# Binding a ubiquitin-like domain with a nanobody: a walk across the interface

The target was a ubiquitin-like domain-containing protein from Percomorphaceae, a large group of fishes; the sequence may be one domain of it. The binder was a nanobody, a single antibody domain that reaches its target mainly through three loops, CDR1, CDR2 and CDR3. Residues are numbered sequentially along each chain. Structures and verdicts alike came from computer prediction; nothing here was measured.

Target sequence: MGEIYQVVVQDFTGKKICIDLCHTEEEMQRFTVGQLKEKITEKLPEAAGKLREEIRLTFADKRLEGDTSLLSEYGIHHLSIIWMVTIPVTSHM

Starting binder sequence: EVQLQASGGGFVQPGGSLRLSCAASGASLRNSIIGWFRQAPGKEREFVSAILILEREVHYYADSVKGRFTISRDNSKNTVYLQMNSLRAEDTATYYCAWGSLFGPSAGPKYWGQGTQVTVSS

Co-folded model of the target and the binder:
């Protein structure tokens, strides 16, 4: 049985997406906001195929800013619930 | 301290229209989400529509209302509107608006207004 660290990403419609992050506490302590966004993007449909949507995340009362910032700096742990909004980037026709 | 007042409900025949308003006080609509939800007797509350208010607006709709409902706001007011067209009997419900900061708690919309009744009947 392997350990797995996960978070739950929830949007404003009530949809929840469970994101698998890593398998050790040491990895979890070093996991970044940018890495989380990459994991989330893997589960989203590709919009237009040319531009990706901007993902904005908050946990508790804090915006997760800076892709190199650590999730642990925000107090995010296994099964934390993270609020997400996706903002379509304007695409060319 | 954040207070929401939903209004504009009423009785209407199938095919008719209503416009709901959600007036907010105690908070700015900037960097926030305002959503409309509805609950019919004996059913769970369901999502209807939401507006994200950033440097531009992003609009979301449940599949059951796409093409019939339009969410909007007045930039000069702290008010969000839901224009409901082509109403059907299944749209009968108490409609609630809810507000949350995009940078607030992770549990979704945080503040809820009292509902306004929409009844679609012959």
């Amino acid at each position: 049985m392997g350990e797995i660290y996960q978070v739950v990403v929830q949007d404003f419609t009530g949809k929840k997406i469970c994101i698998d992050l890593c398998h050790t506490e040491e990895e979890m302590q070093r996991f970044t906001v940018g890495q989380l966004k990459e994991k989330i993007t893997e589960k989203l449909p590709e919009a237009a195929g040319k531009l990706r949507e901007e993902i904005r995340l908050t946990f508790a009362d804090k915006r997760l800013e800076g892709d190199t910032s650590l999730l642990s700096e925000y107090g995010i742990h296994h099964l934390s619930i993270i609020w997400m909004v996706t903002i379509p980037v304007t695409s060319h026709m | 301290e954040v207070q929401l007042q939903a209004s504009g409900g009423g009785f209407v025949q199938p095919g008719g229209s209503l416009r709901l308003s959600c007036a907010a006080s105690g908070a700015s609509l900037r960097n926030s989400i305002i959503g409309w939800f509805r609950q019919a007797p004996g059913k769970e509350r369901e999502f209807v529509s939401a507006i994200l208010i950033l440097e531009r607006e992003v609009h979301y709709y449940a599949d059951s209302v796409k093409g019939r409902f339009t969410i909007s706001r007045d930039n000069s007011k702290n008010t969000v509107y839901l224009q409901m067209n082509s109403l059907r009997a299944e749209d009968t419900a108490t409609y609630y608006c809810a507000w949350g900061s995009l940078f607030g708690p992770s549990a979704g919309p945080k503040y809820w207004g009292q509902g306004t009744q929409v009844t679609v009947s012959s």

In its modelled pose, the starting design lay across strands and loops of the target. The binder's I33 in CDR1, F47 in the framework and A50 in CDR2 gathered around the target's F12, with F47 also reaching T13. Further along, the binder's L52 and L54 rested on the target's I87, and V58 on P88. Two polar side chains gripped the target's backbone: the binder's R56 hydrogen-bonded at P88, and Y60 at T86. From CDR3, L102 met V85. This was the first parent. Each step changed one residue of the current parent, so it is worth pausing at each mutation to guess its effect.

## The CDR3 tip, W83 and F12

The first step was F103L, in CDR3. It was predicted to be tolerated, level with the parent, which stayed in place. F103 had only grazed the target's R63, and L103 had no lasting contact. With so little resting on the ring, its loss probably cost little.

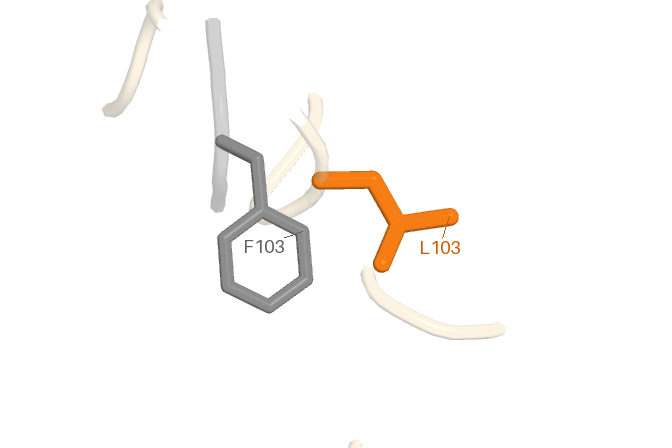
Close-up of F103L, old side chain gray and new one orange, with the old binder laid onto the new pose; no target residue, which would be blue, is close enough to be drawn. Only one of the repeated predictions is pictured each time, with dashes for its possible hydrogen bonds; only those that persist from model to model count as bonds in the text.

Next door, the second step made the mutation G104Q. Computed binding neither rose nor fell noticeably, and the parent was kept. Neither glycine nor the longer, polar glutamine held a lasting contact with the target, which fits the flat result.

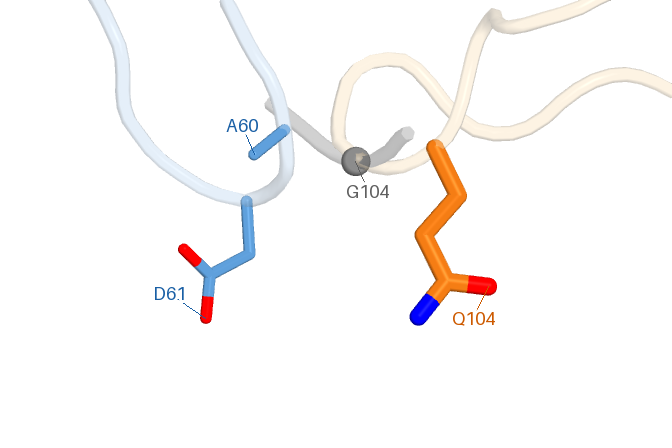
Close-up of G104Q, with the target's A60 and D61.

The third step returned to position 103 with F103Q. The predicted effect was neutral, so the starting design remained the parent. The phenylalanine's slight touch on R63 gave way to a glutamine whose position could not be modelled reliably. As with leucine, little contact was there to be lost.

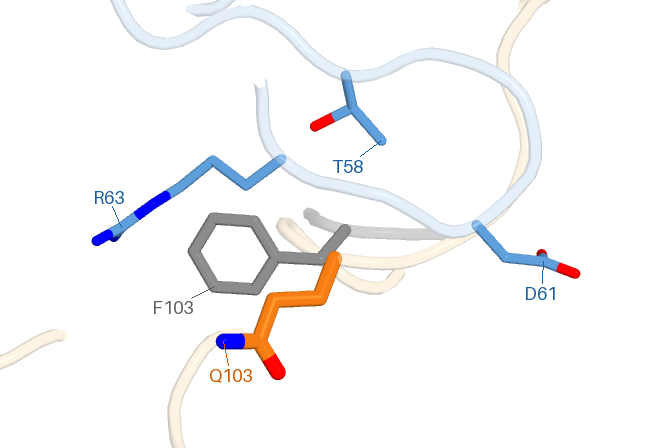
Close-up of F103Q, with the target's T58, D61 and R63.

G108H, later in CDR3, was the fourth step. It came out even with the parent in the prediction and was not carried forward. G108 had just brushed the target's W83, whereas H108 lay firmly against it. The contacts don't explain why this gain brought no predicted benefit.

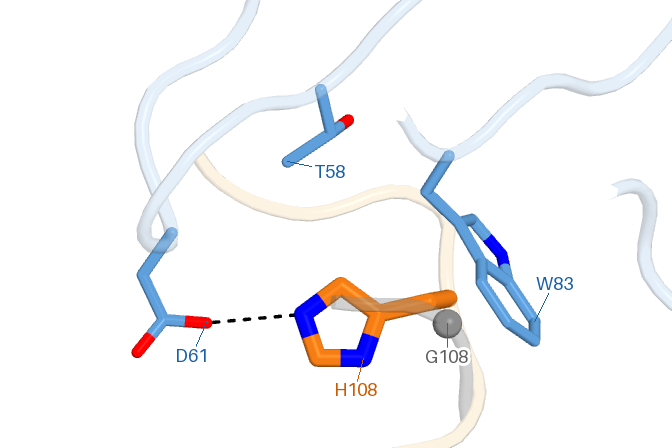
Close-up of G108H, with the old binder laid onto the new pose and the target's T58, D61 and W83.

The fifth step moved to CDR1 with I33L. The mutation was predicted to be tolerated, with no real change from the parent, which stayed. Both side chains rested on the target's F12. Isoleucine and leucine are similar in size and equally greasy, so the swap probably preserved what mattered.

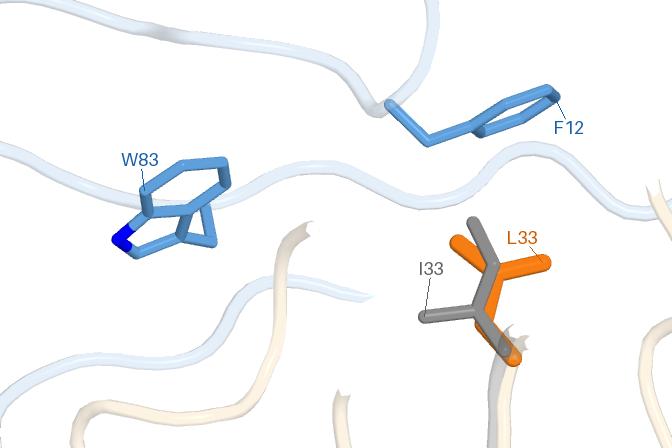
Close-up of I33L, with the target's F12 and W83.

Position 104 came up again in the sixth step, as G104A. Computed binding held level, and the parent was unchanged. Glycine had made no lasting contact, and the small alanine could not be placed with confidence. Like glutamine, it seems to have added nothing the prediction valued.

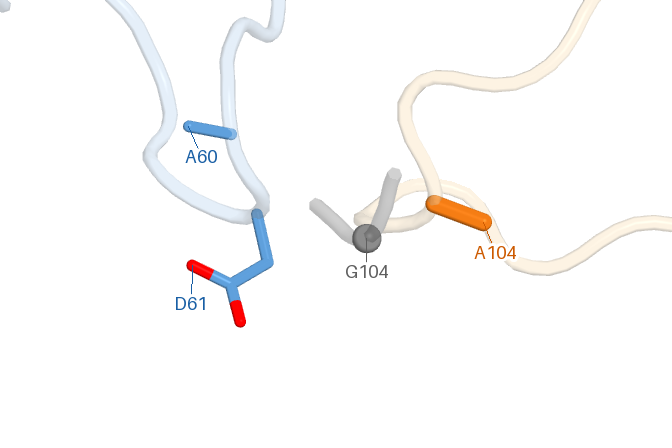
Close-up of G104A, with the target's A60 and D61.

## CDR2 beside I87

The seventh step was L54F. The prediction put it level with the parent, and the starting design was kept. L54 had rested on the target's I87; the bulkier, aromatic F54 had no dependable position in the model. The contacts therefore can't say what the ring was doing.

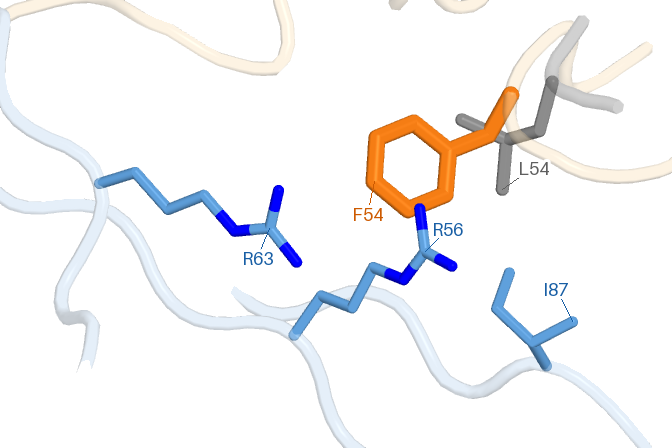
Close-up of L54F, with the variant laid onto the earlier design's pose and the target's R56, R63 and I87.

## CDR3 against F12

In the eighth step, P109Y replaced a proline near the end of CDR3. The predicted effect was strongly positive, and this variant became the new parent. P109 had only skimmed the target's W83. Y109 instead lay against F12, and its side chain hydrogen-bonded to F12's backbone. The whole pose shifted: the binder's F37 now met T13 and A107 met W83, while A50 let go of F12. Tyrosine offers both an aromatic ring and a polar hydroxyl, which likely suited this spot, though the shift makes it hard to separate the new side chain's own share.

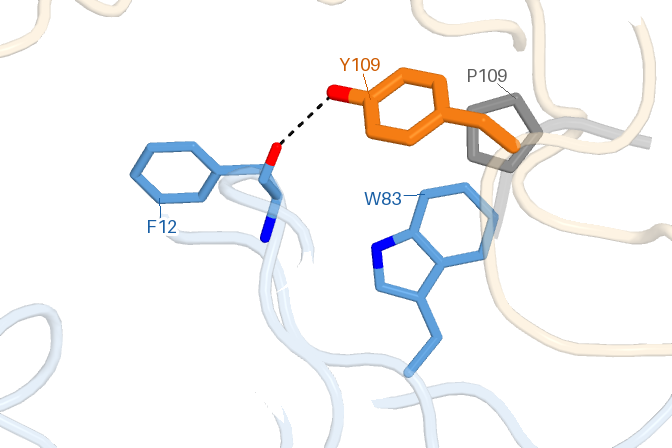
Close-up of P109Y, with the target's F12 and W83.

The ninth step tested the same position in the new parent, with Y109I. It was predicted to be damaging, so Y109 stayed. I109 still rested on F12, but it could not make the hydrogen bond to F12's backbone. F37 lost T13 and F103 lost T58, while A50 regained F12. Greasy contact alone was apparently not enough here; the lost polar group probably mattered.

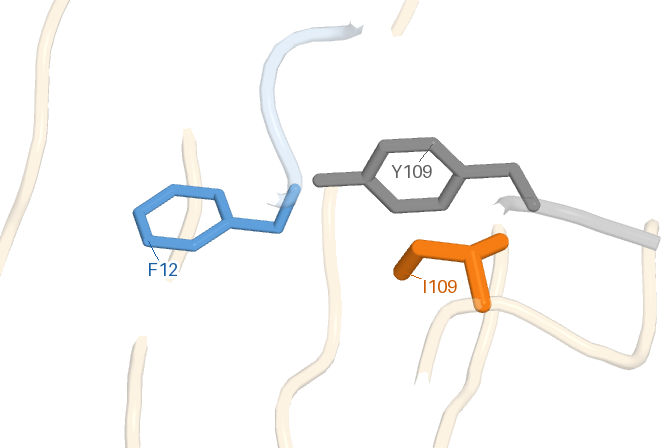
Close-up of Y109I, with the target's F12.

## CDR2 beside R56 and R63

The tenth step was L54Y. This mutation came out ahead in the prediction, by a plain margin, and became the parent. In the shifted pose, L54 had only lightly touched the target's R56 and I87. Y54 lay against the target's R56 and R63 and hydrogen-bonded to R63. Nearby, the binder's E55 now met the target's R56 and I87, and the binder's own R56 met I87. A broad side chain probably covered this arginine-rich patch better than leucine did.

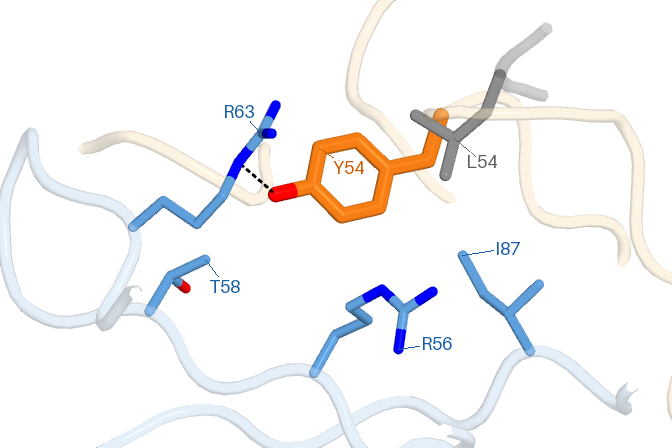
Close-up of L54Y, with the target's R56, T58, R63 and I87.

## The middle of CDR3

A107L was the eleventh step. Computed binding went down sharply, and the parent stood. A107 had nestled against the target's W83; L107 lost that contact and only grazed T58, and the binder's V58 came away from I87. The larger side chain probably did not fit where alanine had.

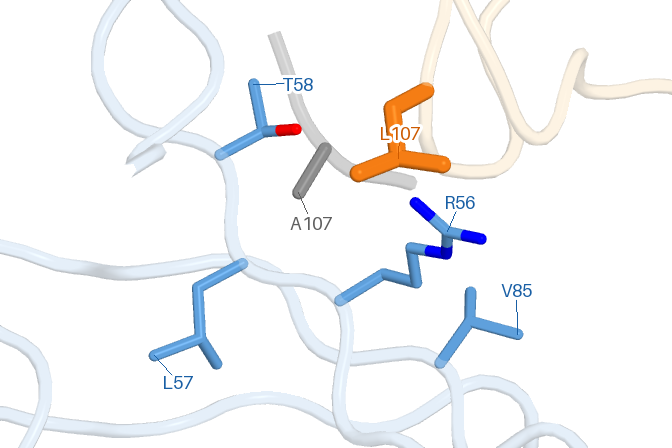
Close-up of A107L, with the old binder laid onto the new pose and the target's R56, L57, T58 and V85.

The twelfth step, two residues earlier, was P105T. It was predicted to be tolerated, about equal to the parent, which was retained. Neither residue held the target directly. Around them, A107 gained I81 and G108's backbone gained a hydrogen bond to Q10, while G104 lost a backbone-to-backbone hydrogen bond with A60. Those gains and losses may have offset one another.

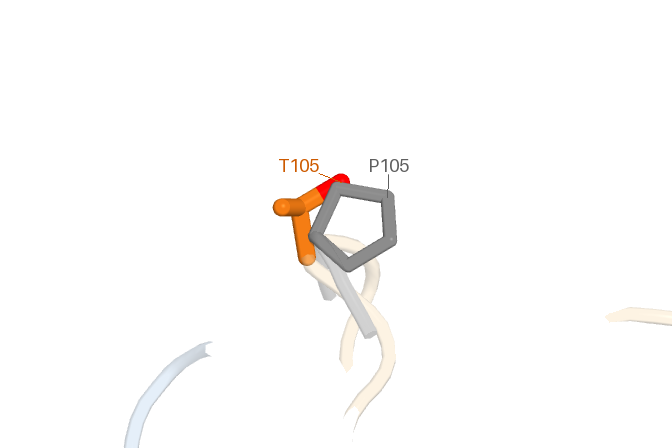
Close-up of P105T; no target residue is close enough to be drawn.

## CDR2 from P88 to R63

With V58A, the thirteenth step trimmed a side chain in CDR2. The predicted effect was heavily negative, and V58 remained in the parent. Valine had touched the target's I87 and P88; alanine kept only P88. The pose shifted too: Y54 lost its contact with the target's R56 and its hydrogen bond to R63, F37 lost T13, and A50 gained F12. The smaller side chain probably left the I87 side underfilled.

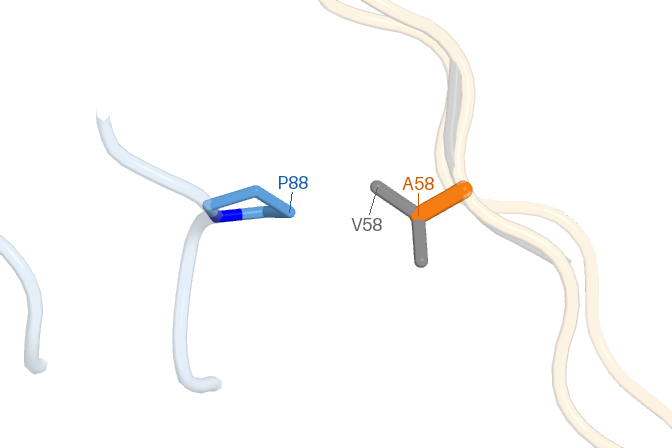
Close-up of V58A, with the old binder laid onto the new pose and the target's P88.

The fourteenth step was Y54F, which removed only tyrosine's hydroxyl. Computed binding stayed level, and the parent kept Y54. F54 still lay against the target's R56 and R63 without the hydrogen bond to R63, and A107 also gained I81. This suggests that the ring, more than the hydroxyl, carries the predicted value at position 54.

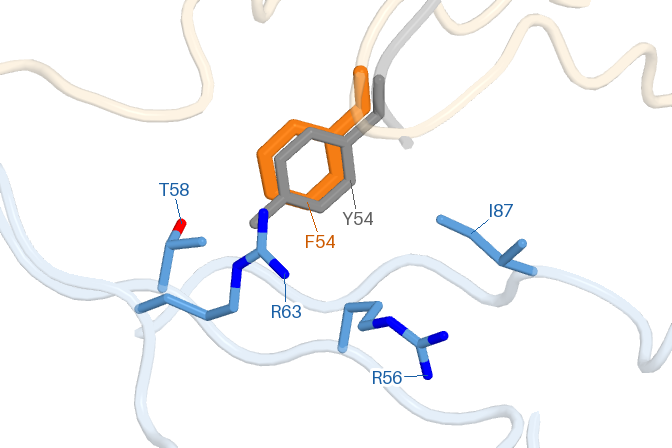
Close-up of Y54F, with the target's R56, T58, R63 and I87.

## CDR3 over T58 to R63

Position 103 returned in the fifteenth step, as F103E. This time the mutation came out behind in the prediction, and the parent was kept. In this parent F103 was no longer a bystander: it lay against the target's T58, D61, K62 and R63. E103 only grazed D61, and in CDR2 the contacts of E55 with R56 and I87, and of the binder's R56 with I87, were lost. The small, charged side chain probably could not replace the ring's broad coverage.

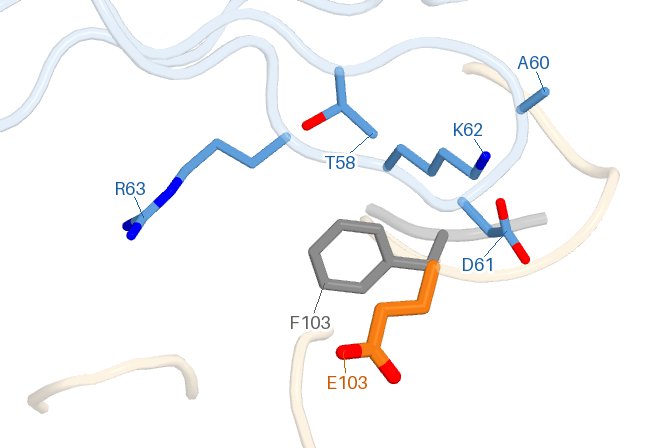
Close-up of F103E, with the target's T58, A60, D61, K62 and R63.

The sixteenth step was G100N, near the start of CDR3. It was predicted to be damaging, so the parent did not change. G100 had no lasting contact, and N100 only brushed W83. Yet the pose shifted: I33 lost W83, F37 lost T13 and F47 lost F12, with A50 gaining F12 in exchange. There was probably little room for a side chain here.

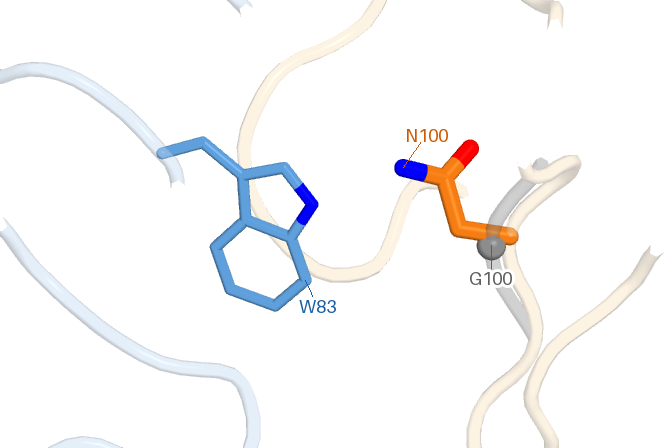
Close-up of G100N, with the old binder laid onto the new pose and the target's W83.

F103L, the very first mutation, was repeated in the seventeenth step on the current parent. Now the predicted effect was negative, and F103 stayed. Leucine kept only a faint touch on R63 out of the ring's four neighbors. The binder's R56 also lost I87, and G104 lost its backbone hydrogen bond with A60. The same swap had been harmless when F103 did little, so its cost probably reflects the contacts F103 had since acquired.

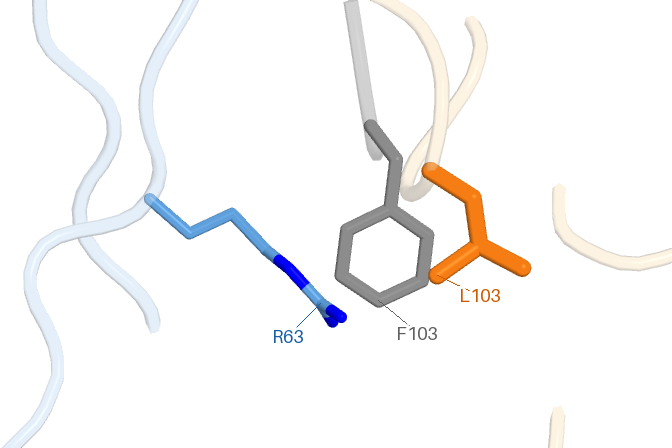
Close-up of F103L, with the old binder laid onto the new pose and the target's R63.

## CDR2 behind the contact surface

I53F was the eighteenth step. It was predicted to be advantageous, plainly so, and became the parent. Neither I53 nor F53 held the target directly. Elsewhere, S101's backbone gained a hydrogen bond to W83, and A107 gained Q10. How a larger ring at position 53 would bring that about is not clear from the contacts.

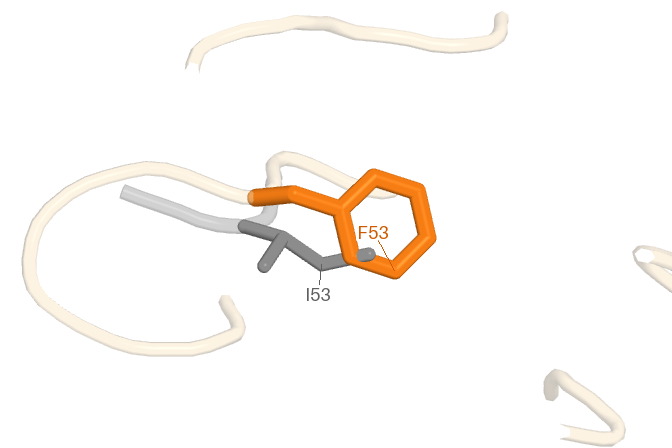
Close-up of I53F; no target residue is close enough to be drawn.

## The bend of CDR3

The nineteenth step was S106P. Computed binding dropped steeply, and the parent was kept. Neither residue touched the target lastingly, but the backbone hydrogen bonds from S101 to W83 and from G104 to A60 disappeared, as did A107's contact with Q10. Proline stiffens the backbone, which probably disturbed the loop's shape.

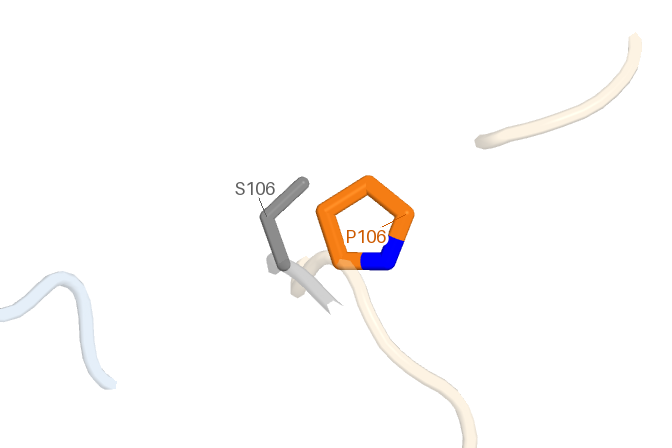
Close-up of S106P; no target residue is close enough to be drawn.

That left the parent from the I53F step as the overall best, carrying P109Y, L54Y and I53F. It was predicted to be far better than the starting design.

Final binder sequence: EVQLQASGGGFVQPGGSLRLSCAASGASLRNSIIGWFRQAPGKEREFVSAILFYEREVHYYADSVKGRFTISRDNSKNTVYLQMNSLRAEDTATYYCAWGSLFGPSAGYKYWGQGTQVTVSS

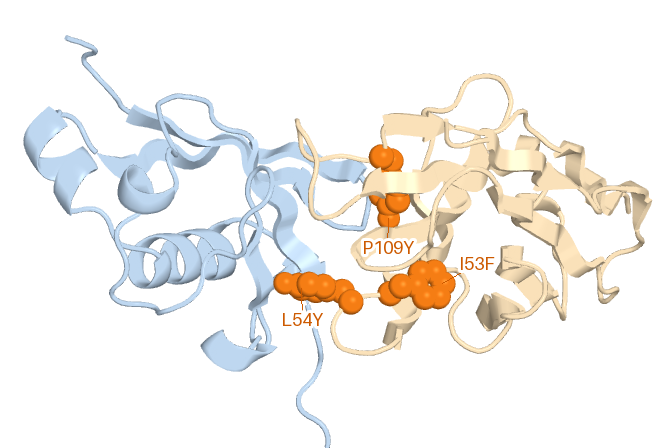
The whole final complex, target pale blue and binder pale orange, with the side chains that differ from the start as orange spheres.

## What this target wants from a binder

The predictions favor a tyrosine at 109, whose ring rests on F12 while its side chain hydrogen-bonds to the backbone there; isoleucine kept the contact but lost ground. At 54 they favor an aromatic ring over the target's R56 and R63. Tyrosine and phenylalanine came out level in the later parent, though phenylalanine had brought no gain in the original pose. At 103, a ring matters once the pose lets it cover T58 through R63; before that, leucine and glutamine did just as well.

Small or snug residues matter too. The predictions favor alanine at 107 beside W83 and valine at 58 against I87 and P88, and advise against leucine at the first or alanine at the second. Glycine at 100 is best left bare, and proline at 106 avoided. Position 33 accepted isoleucine or leucine against F12. Phenylalanine at 53 helped, for reasons the contacts leave open.

Other parts of the modelled interface were never varied: F37 and F47 near F12 and T13, the side-chain hydrogen bonds of the binder's R56 and Y60 to the backbone at P88 and T86, and E55's salt bridge with the target's R56. They look worth keeping, but that is an inference. The binder's K110 also sits near the target's K16, a pairing of like charges that no step tested.